Substitutions in a nanobody directed against a nuclear transport factor 2 family protein

A phenylalanine on a β-strand is the most distinctive residue of the site considered here, an aromatic ring among aliphatic and acidic side chains. The target is a nuclear transport factor 2 family protein from Phycisphaeraceae, possibly one domain of it, and the binder is a nanobody. All structures and binding outcomes below come from computation, not experiment.

Target sequence: MIGALKDGRFVEGMEEFYADDVINEEPTGARTEGKATLIENEKQVIANVATYHGIDIKSFGVGSDDGNGNGVTFAEYKLTIDMKDGSRFNPDQVQVTRWEAGKAKHVTFYYNPQY

Starting nanobody: QVQLVESGGGLVQAGGSLRLSCAASGRTVSKLTIGWFRQAQGKEREFVATIRWKGGSTYYTNSVKGRFTISRDDATNTVYLQMNSLKPEDTAIYYCAAVEKISLRPNTHPNEYDYWGQGTQVTVSS

The two are predicted to dock like this:
């Protein structure tokens, strides 16, 4: 999943790693259910990107791992993206991913949404 | 402190057009992300369209793309929703909502908005 972020292949990463019934939570209060819906929303975001400058991976942690594809991971990183509307998004964030059978089942993002 | 007043709702035949207005006070619309939501009878409030305050990027739910256009007029402090090719399925109370912050992903969930208007009824007859 981190490799897709490094390459800016966000939709491909979702296609490969997200469970069909994944739940996504944003610090803005948004809760989105379903891989197909998340991919459609991401395509609209990508359509508004002017420049993807990359990702600074700061830390990665494994909170649990049962060896069978179930567990929790923590990724601390900073994305830097310039949007076509002139805004820049570069929050420091933590992505918490809960895995079931090797697929991301619940993804929670923690960042300050005022950029 | 921010107040939103919707107008422009009404009854229209299928295939027709309406323009909804969301007049803001207490903050300039150039500093507010404005969203339109709708609620059909017996259903949850759903996202329709949003316009970001910085740069004016717009986002739409799939069922309205190509038919609805959200726009902003800073001179009148008003956001518009132009609704073309209306269908009976577009019948709902339409709400304008606002929040002062920006995020990377579009603000498509009602919980992301701090200020709400009273709603305006749109009824599309077949």

Numbering is sequential along each chain, not by an antibody scheme. Every substitution is in the binder, and each variant is made from and compared with the incumbent, the best design so far.

The first variant combines Lys54Arg in CDR2 with Lys101Ser, Arg105Tyr and His109Asn in CDR3. The starting design has no reliable placement, so the original residues have no assignable partners. The variant is inferior by the score and equally unplaced, leaving no structural explanation.

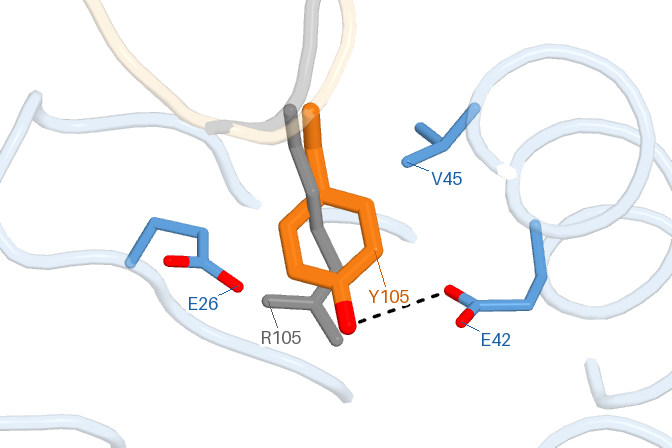
Arg105Tyr near target Glu26, Glu42 and Val45, with the old side chain gray, the new one orange and target residues blue. Each close-up shows one of several predicted models, with close polar atoms joined by dashes; the discussion ignores those that don't recur across predictions.

Ser57Ile in CDR2 and Leu104Trp in CDR3 are tried on the same unplaced start. The pair is predicted to improve binding and becomes the incumbent. A defined complex emerges, with Ile57 against target Asn48, Met83 and Asp85, and Trp104 against target Ile81 and Phe89. Both add nonpolar surface, which plausibly anchors the two loops.

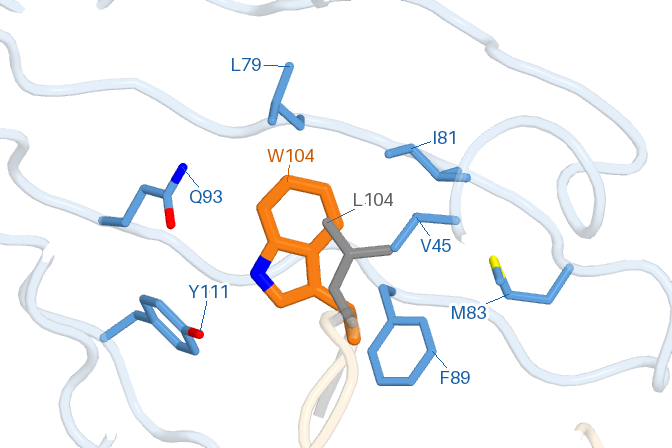
Leu104Trp among target Val45, Ile81, Phe89 and Tyr111.

Arg52Lys and Trp104Ser alter an arginine that hydrogen-bonds to target Ser87 and lies on Phe89, and the newly introduced tryptophan. Predicted affinity decreases. The placement becomes uncertain, perhaps because serine cannot cover the hydrophobic patch, although the lysine may contribute.

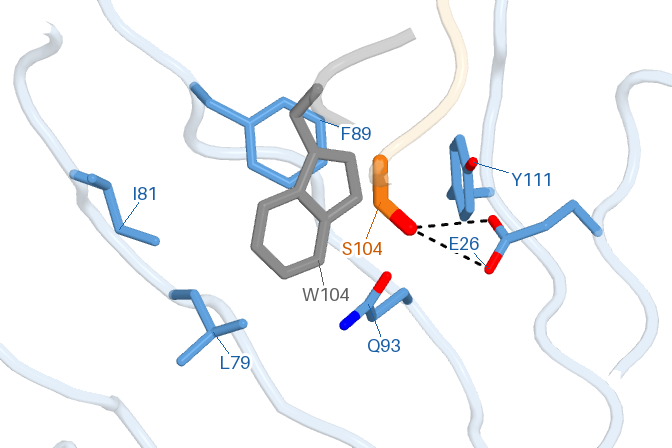
Trp104Ser near target Ile81, Phe89 and Tyr111.

Lys54Ser, Tyr59Lys, Ser103Asp and Arg105Met come next. Lys54 grazes target Asp85 and Ser87, and Tyr59 rests on target Gln44 and Val45. Ser103 brushes target Thr28, Phe89, Tyr111 and Pro113, while Arg105 forms salt bridges to target Glu26 and Glu42. The set is computed to be strongly unfavorable, and no dependable pose remains. Removing a positive charge and adding a negative one near the glutamates is one possible cause.

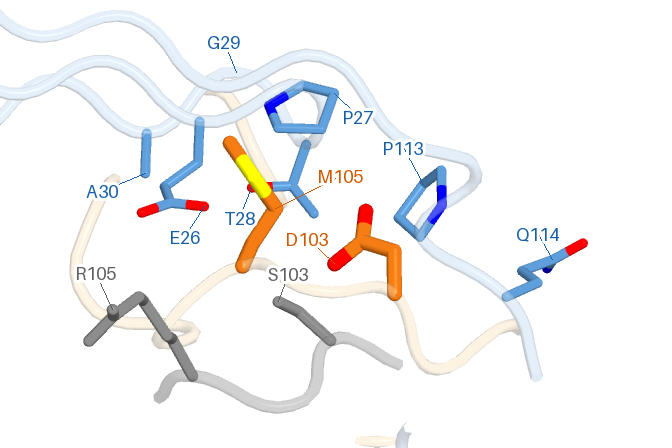
Arg105Met and Ser103Asp laid onto the earlier pose, near target Glu26, Thr28 and Pro113.

Gly56Thr and Thr108Lys replace a glycine without a steady partner and a threonine that just reaches target Asn41. This variant is far superior by the score and is retained. Lys108 hydrogen-bonds to target Asn41 and Gln44, whereas Thr56 only skims target Asp85, suggesting that the lysine's reach matters more. Binder Trp53, Tyr59 and Ile102 also gain contacts, while binder Tyr60 and Lys65 release target Gln44.

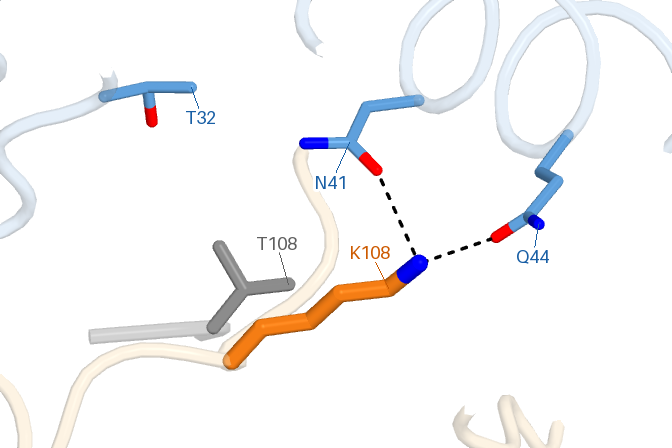
Thr108Lys beside target Thr32, Asn41 and Gln44.

The next variant carries Leu32Phe in CDR1 with Tyr59Phe, Arg105Tyr and Asn107Gln. Leu32 and Asn107 have no stable contacts, Tyr59 now also hydrogen-bonds to target Asn48, and Arg105 keeps its salt bridges. The combination is expected to enhance affinity and is carried forward. Tyr105 spreads across target Glu26, Leu38, Asn41 and Glu42, hydrogen-bonding to the last, so broader packing may outweigh the lost charge. Phe59 gives up the Asn48 bond, Gln107 grazes target Thr28, and Phe32 makes no steady contact. Binder Lys101 and Ile102 engage target Pro113 and binder Ser103 bonds to target Glu26, while binder Arg52 loses its polar links to target Asp85 and Ser87.

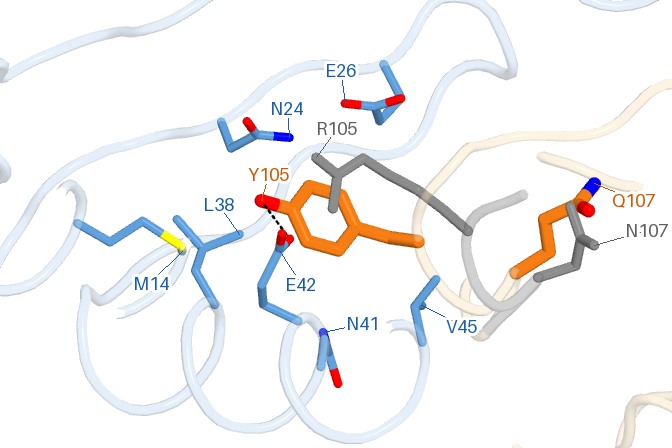
Arg105Tyr and Asn107Gln, with target Glu26, Leu38, Asn41 and Glu42.

Lys54Arg, Ile57Leu, Ser103Lys and Tyr105Arg are then combined. Lys54 lies against target Ser87, Ile57 against target Met83 and its neighbors, Ser103 against target Glu26 and Thr28, and Tyr105 across both glutamates. Predicted affinity falls sharply, and the complex is no longer well defined. As with the earlier aspartate, position 103 may not accommodate a larger, charged residue, but neither variant isolates it.

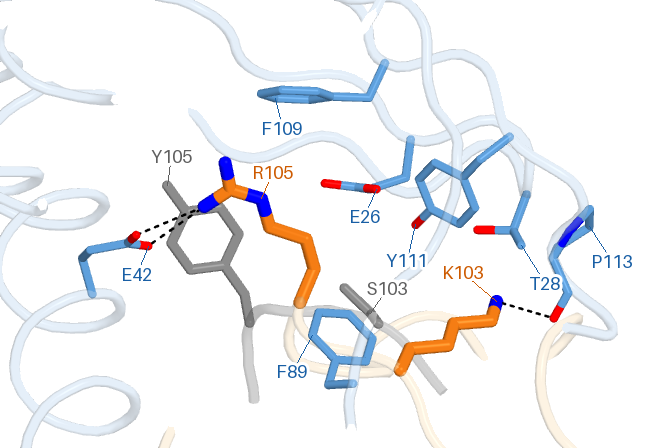
Tyr105Arg and Ser103Lys near target Glu26, Thr28 and Glu42.

Lys54Arg is next paired with Trp104Tyr. The tryptophan by now contacts target Glu42, Val45, Ile81 and Phe89, with a hydrogen bond to Glu42 and a backbone bond to target Tyr111. The pair is computed to be favorable and becomes the incumbent. Tyr104 keeps both bonds and trades Ile81 for target Arg9, while Arg54 leaves Ser87 and barely reaches target Tyr115. A phenol may suit this partly polar patch, although the contacts do not clearly explain the gain: binder Phe59 and Pro106 loosen from target Val45, and Tyr105 loses its hydrogen bond.

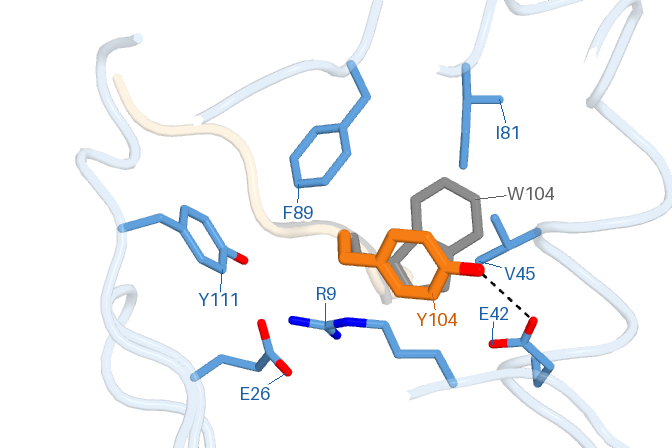
Trp104Tyr among target Arg9, Glu42, Val45, Phe89 and Tyr111.

Phe59Ile and Lys101Val change residues that rest on target Gln44 and Pro113, respectively. They are predicted to impair binding severely. No reliable pose is found, possibly because the shorter, β-branched side chains fail to reach those partners.

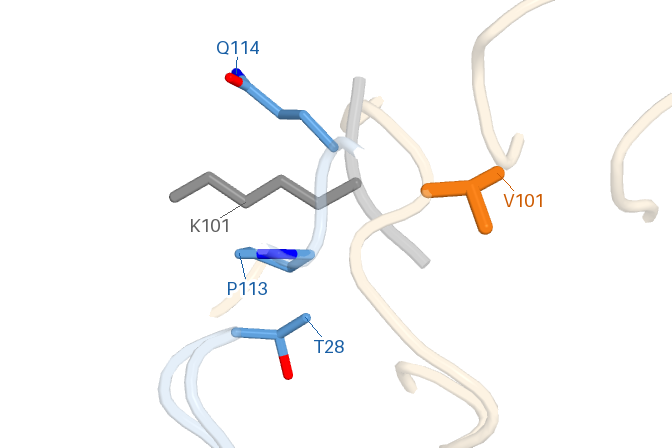
Lys101Val laid onto the earlier pose, near target Thr28, Pro113 and Gln114.

In CDR2, Thr56Tyr and Ile57Val alter a threonine whose backbone now bonds to target Asp85 and the isoleucine spanning target Asn48, Met83 and Asp85. The result is inferior by the score. Tyr56 leans on Asp85 without that bond, and Val57, one carbon smaller, no longer reaches Met83. Either loss could be responsible.

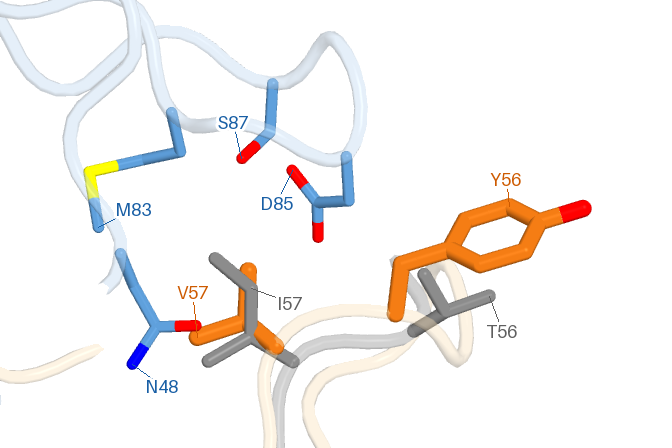
Ile57Val and Thr56Tyr beside target Asn48, Met83 and Asp85.

Ile102Trp and Tyr104Arg replace an isoleucine joined backbone to backbone with target Pro113 and the tyrosine lying on target Val45 and Phe89. Together they are expected to reduce affinity greatly. Trp102 keeps the backbone bond and adds target Arg88, Phe89 and Tyr115, and Arg104 forms a salt bridge with target Glu42. However, the links from position 104 to target Arg9 and Tyr111 vanish, as does the packing of binder Ser103 against target Thr28. The new contacts apparently do not compensate.

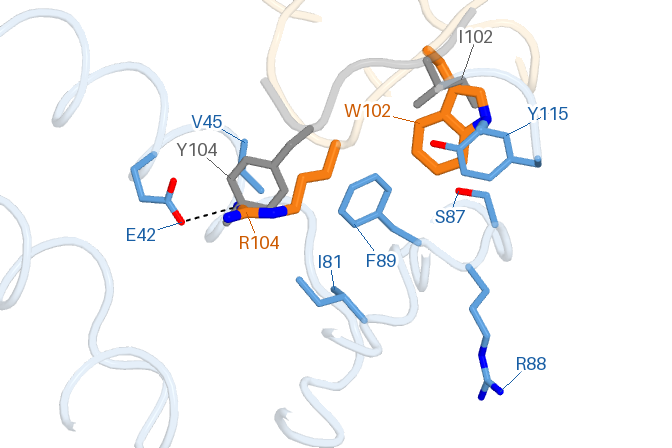
Tyr104Arg and Ile102Trp with target Glu42, Val45, Phe89 and Tyr115.

Thr56Gly accompanies Glu112Asp, which shortens a CDR3 glutamate that hydrogen-bonds to target Thr28 and lies against it and Ala30. Predicted affinity decreases substantially. Gly56 retains the backbone bond to target Asp85, but Asp112 keeps only Ala30. Binder His109 also leaves Ala30 and binder Asn111 loses its bond to the target Gly29 backbone, though Tyr105 regains its bond to target Glu42. This pattern suggests that the glutamate's length holds this stretch of loop in place.

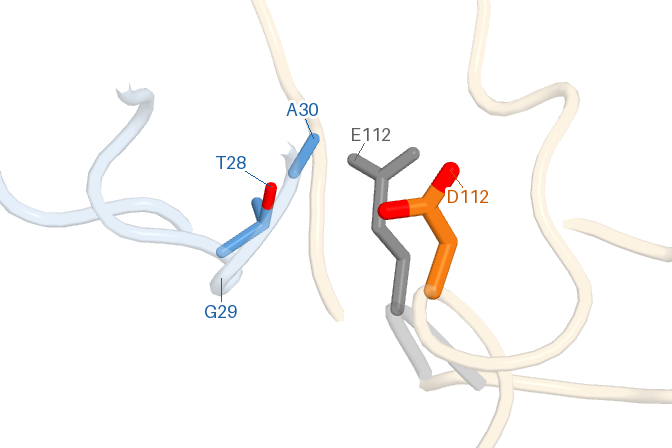
Glu112Asp beside target Thr28, Gly29 and Ala30.

Phe59Leu and Glu112Ile remove the ring on target Gln44 and the carboxylate at target Thr28. The variant is far inferior by the score and cannot be placed reliably. Isoleucine offers no side-chain hydrogen bond, and leucine lacks a flat aromatic face, so both may contribute.

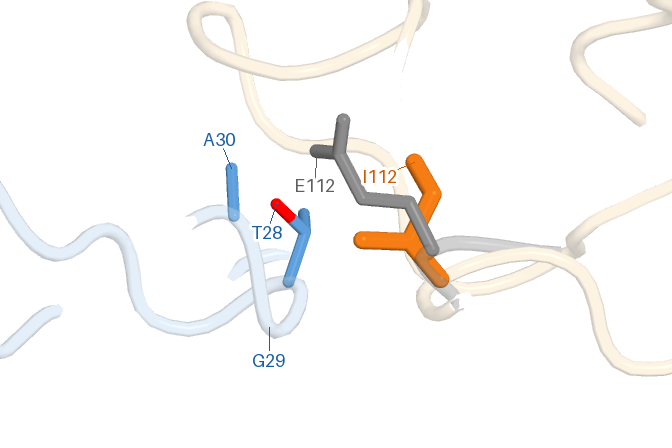
Glu112Ile laid onto the earlier pose, near target Thr28, Gly29 and Ala30.

Arg54Glu and Gly55Ala affect CDR2 residues that only graze target Tyr115 and Asp85, respectively. They are computed to be highly unfavorable, leaving the pose undefined. Such marginal contacts do not explain this; repulsion from Asp85, or a turn that needs glycine, might.

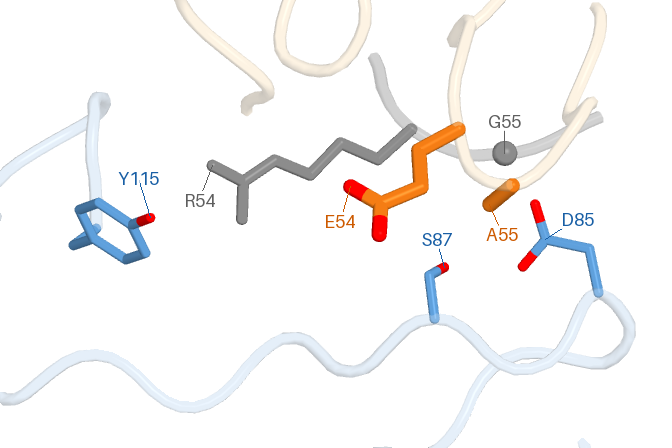
Gly55Ala and Arg54Glu laid onto the earlier pose, near target Asp85, Ser87 and Tyr115.

Ile57Val is also tried with Pro106Ala. The isoleucine contacts target Asn48, Met83 and Asp85, and the proline lightly touches target Asn41, Gln44 and Val45. This pair is predicted to impair binding markedly. Val57 again loses Met83, Ala106 has no steady partner, and binder Tyr104 parts from target Arg9 and Tyr111. The proline may therefore serve mainly to shape CDR3.

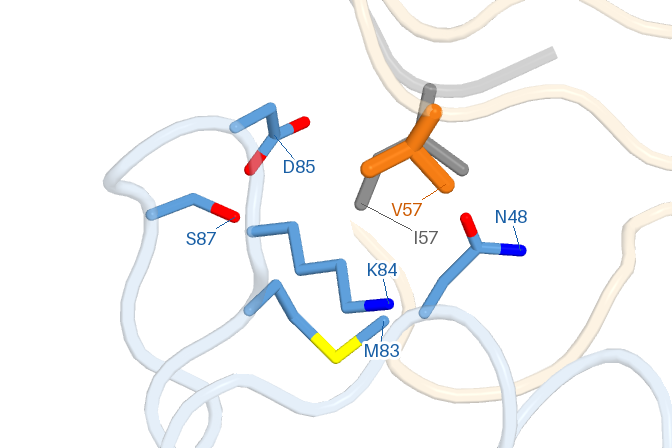
Ile57Val beside target Asn48, Met83 and Asp85.

The best design overall carries Leu32Phe, Lys54Arg, Gly56Thr, Ser57Ile, Tyr59Phe, Leu104Tyr, Arg105Tyr, Asn107Gln and Thr108Lys. It is far superior to the start by the score, and its interface is predicted with confidence.

Final nanobody: QVQLVESGGGLVQAGGSLRLSCAASGRTVSKFTIGWFRQAQGKEREFVATIRWRGTITFYTNSVKGRFTISRDDATNTVYLQMNSLKPEDTAIYYCAAVEKISYYPQKHPNEYDYWGQGTQVTVSS

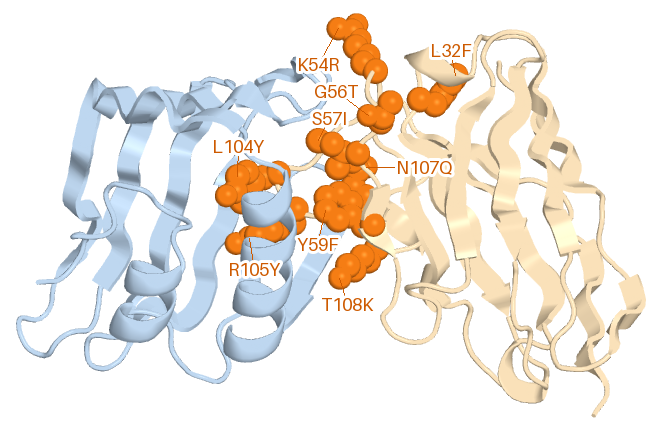
The whole final complex, with the target pale blue, the binder pale orange and side chains that differ from the start as orange spheres.

The predictions favor an interface led by CDR3, with tyrosine at binder position 104 against target Glu42, Val45 and Phe89, and another at 105 across target Glu26, Leu38, Asn41 and Glu42. Around them they favor a small hydroxyl at 103 for target Glu26, proline at 106, lysines at 101 and 108 to reach target Pro113 and the Asn41–Gln44 pair, and a full-length glutamate at 112 for target Thr28. In CDR2 they favor isoleucine at 57 against target Met83 and an aromatic ring at 59 on target Gln44. They argue against charge at 103, nonaromatic residues at 59 or 104, shortening 57 or 112, and acidifying the turn at 54–55. Because every variant combines substitutions, these preferences remain inferences.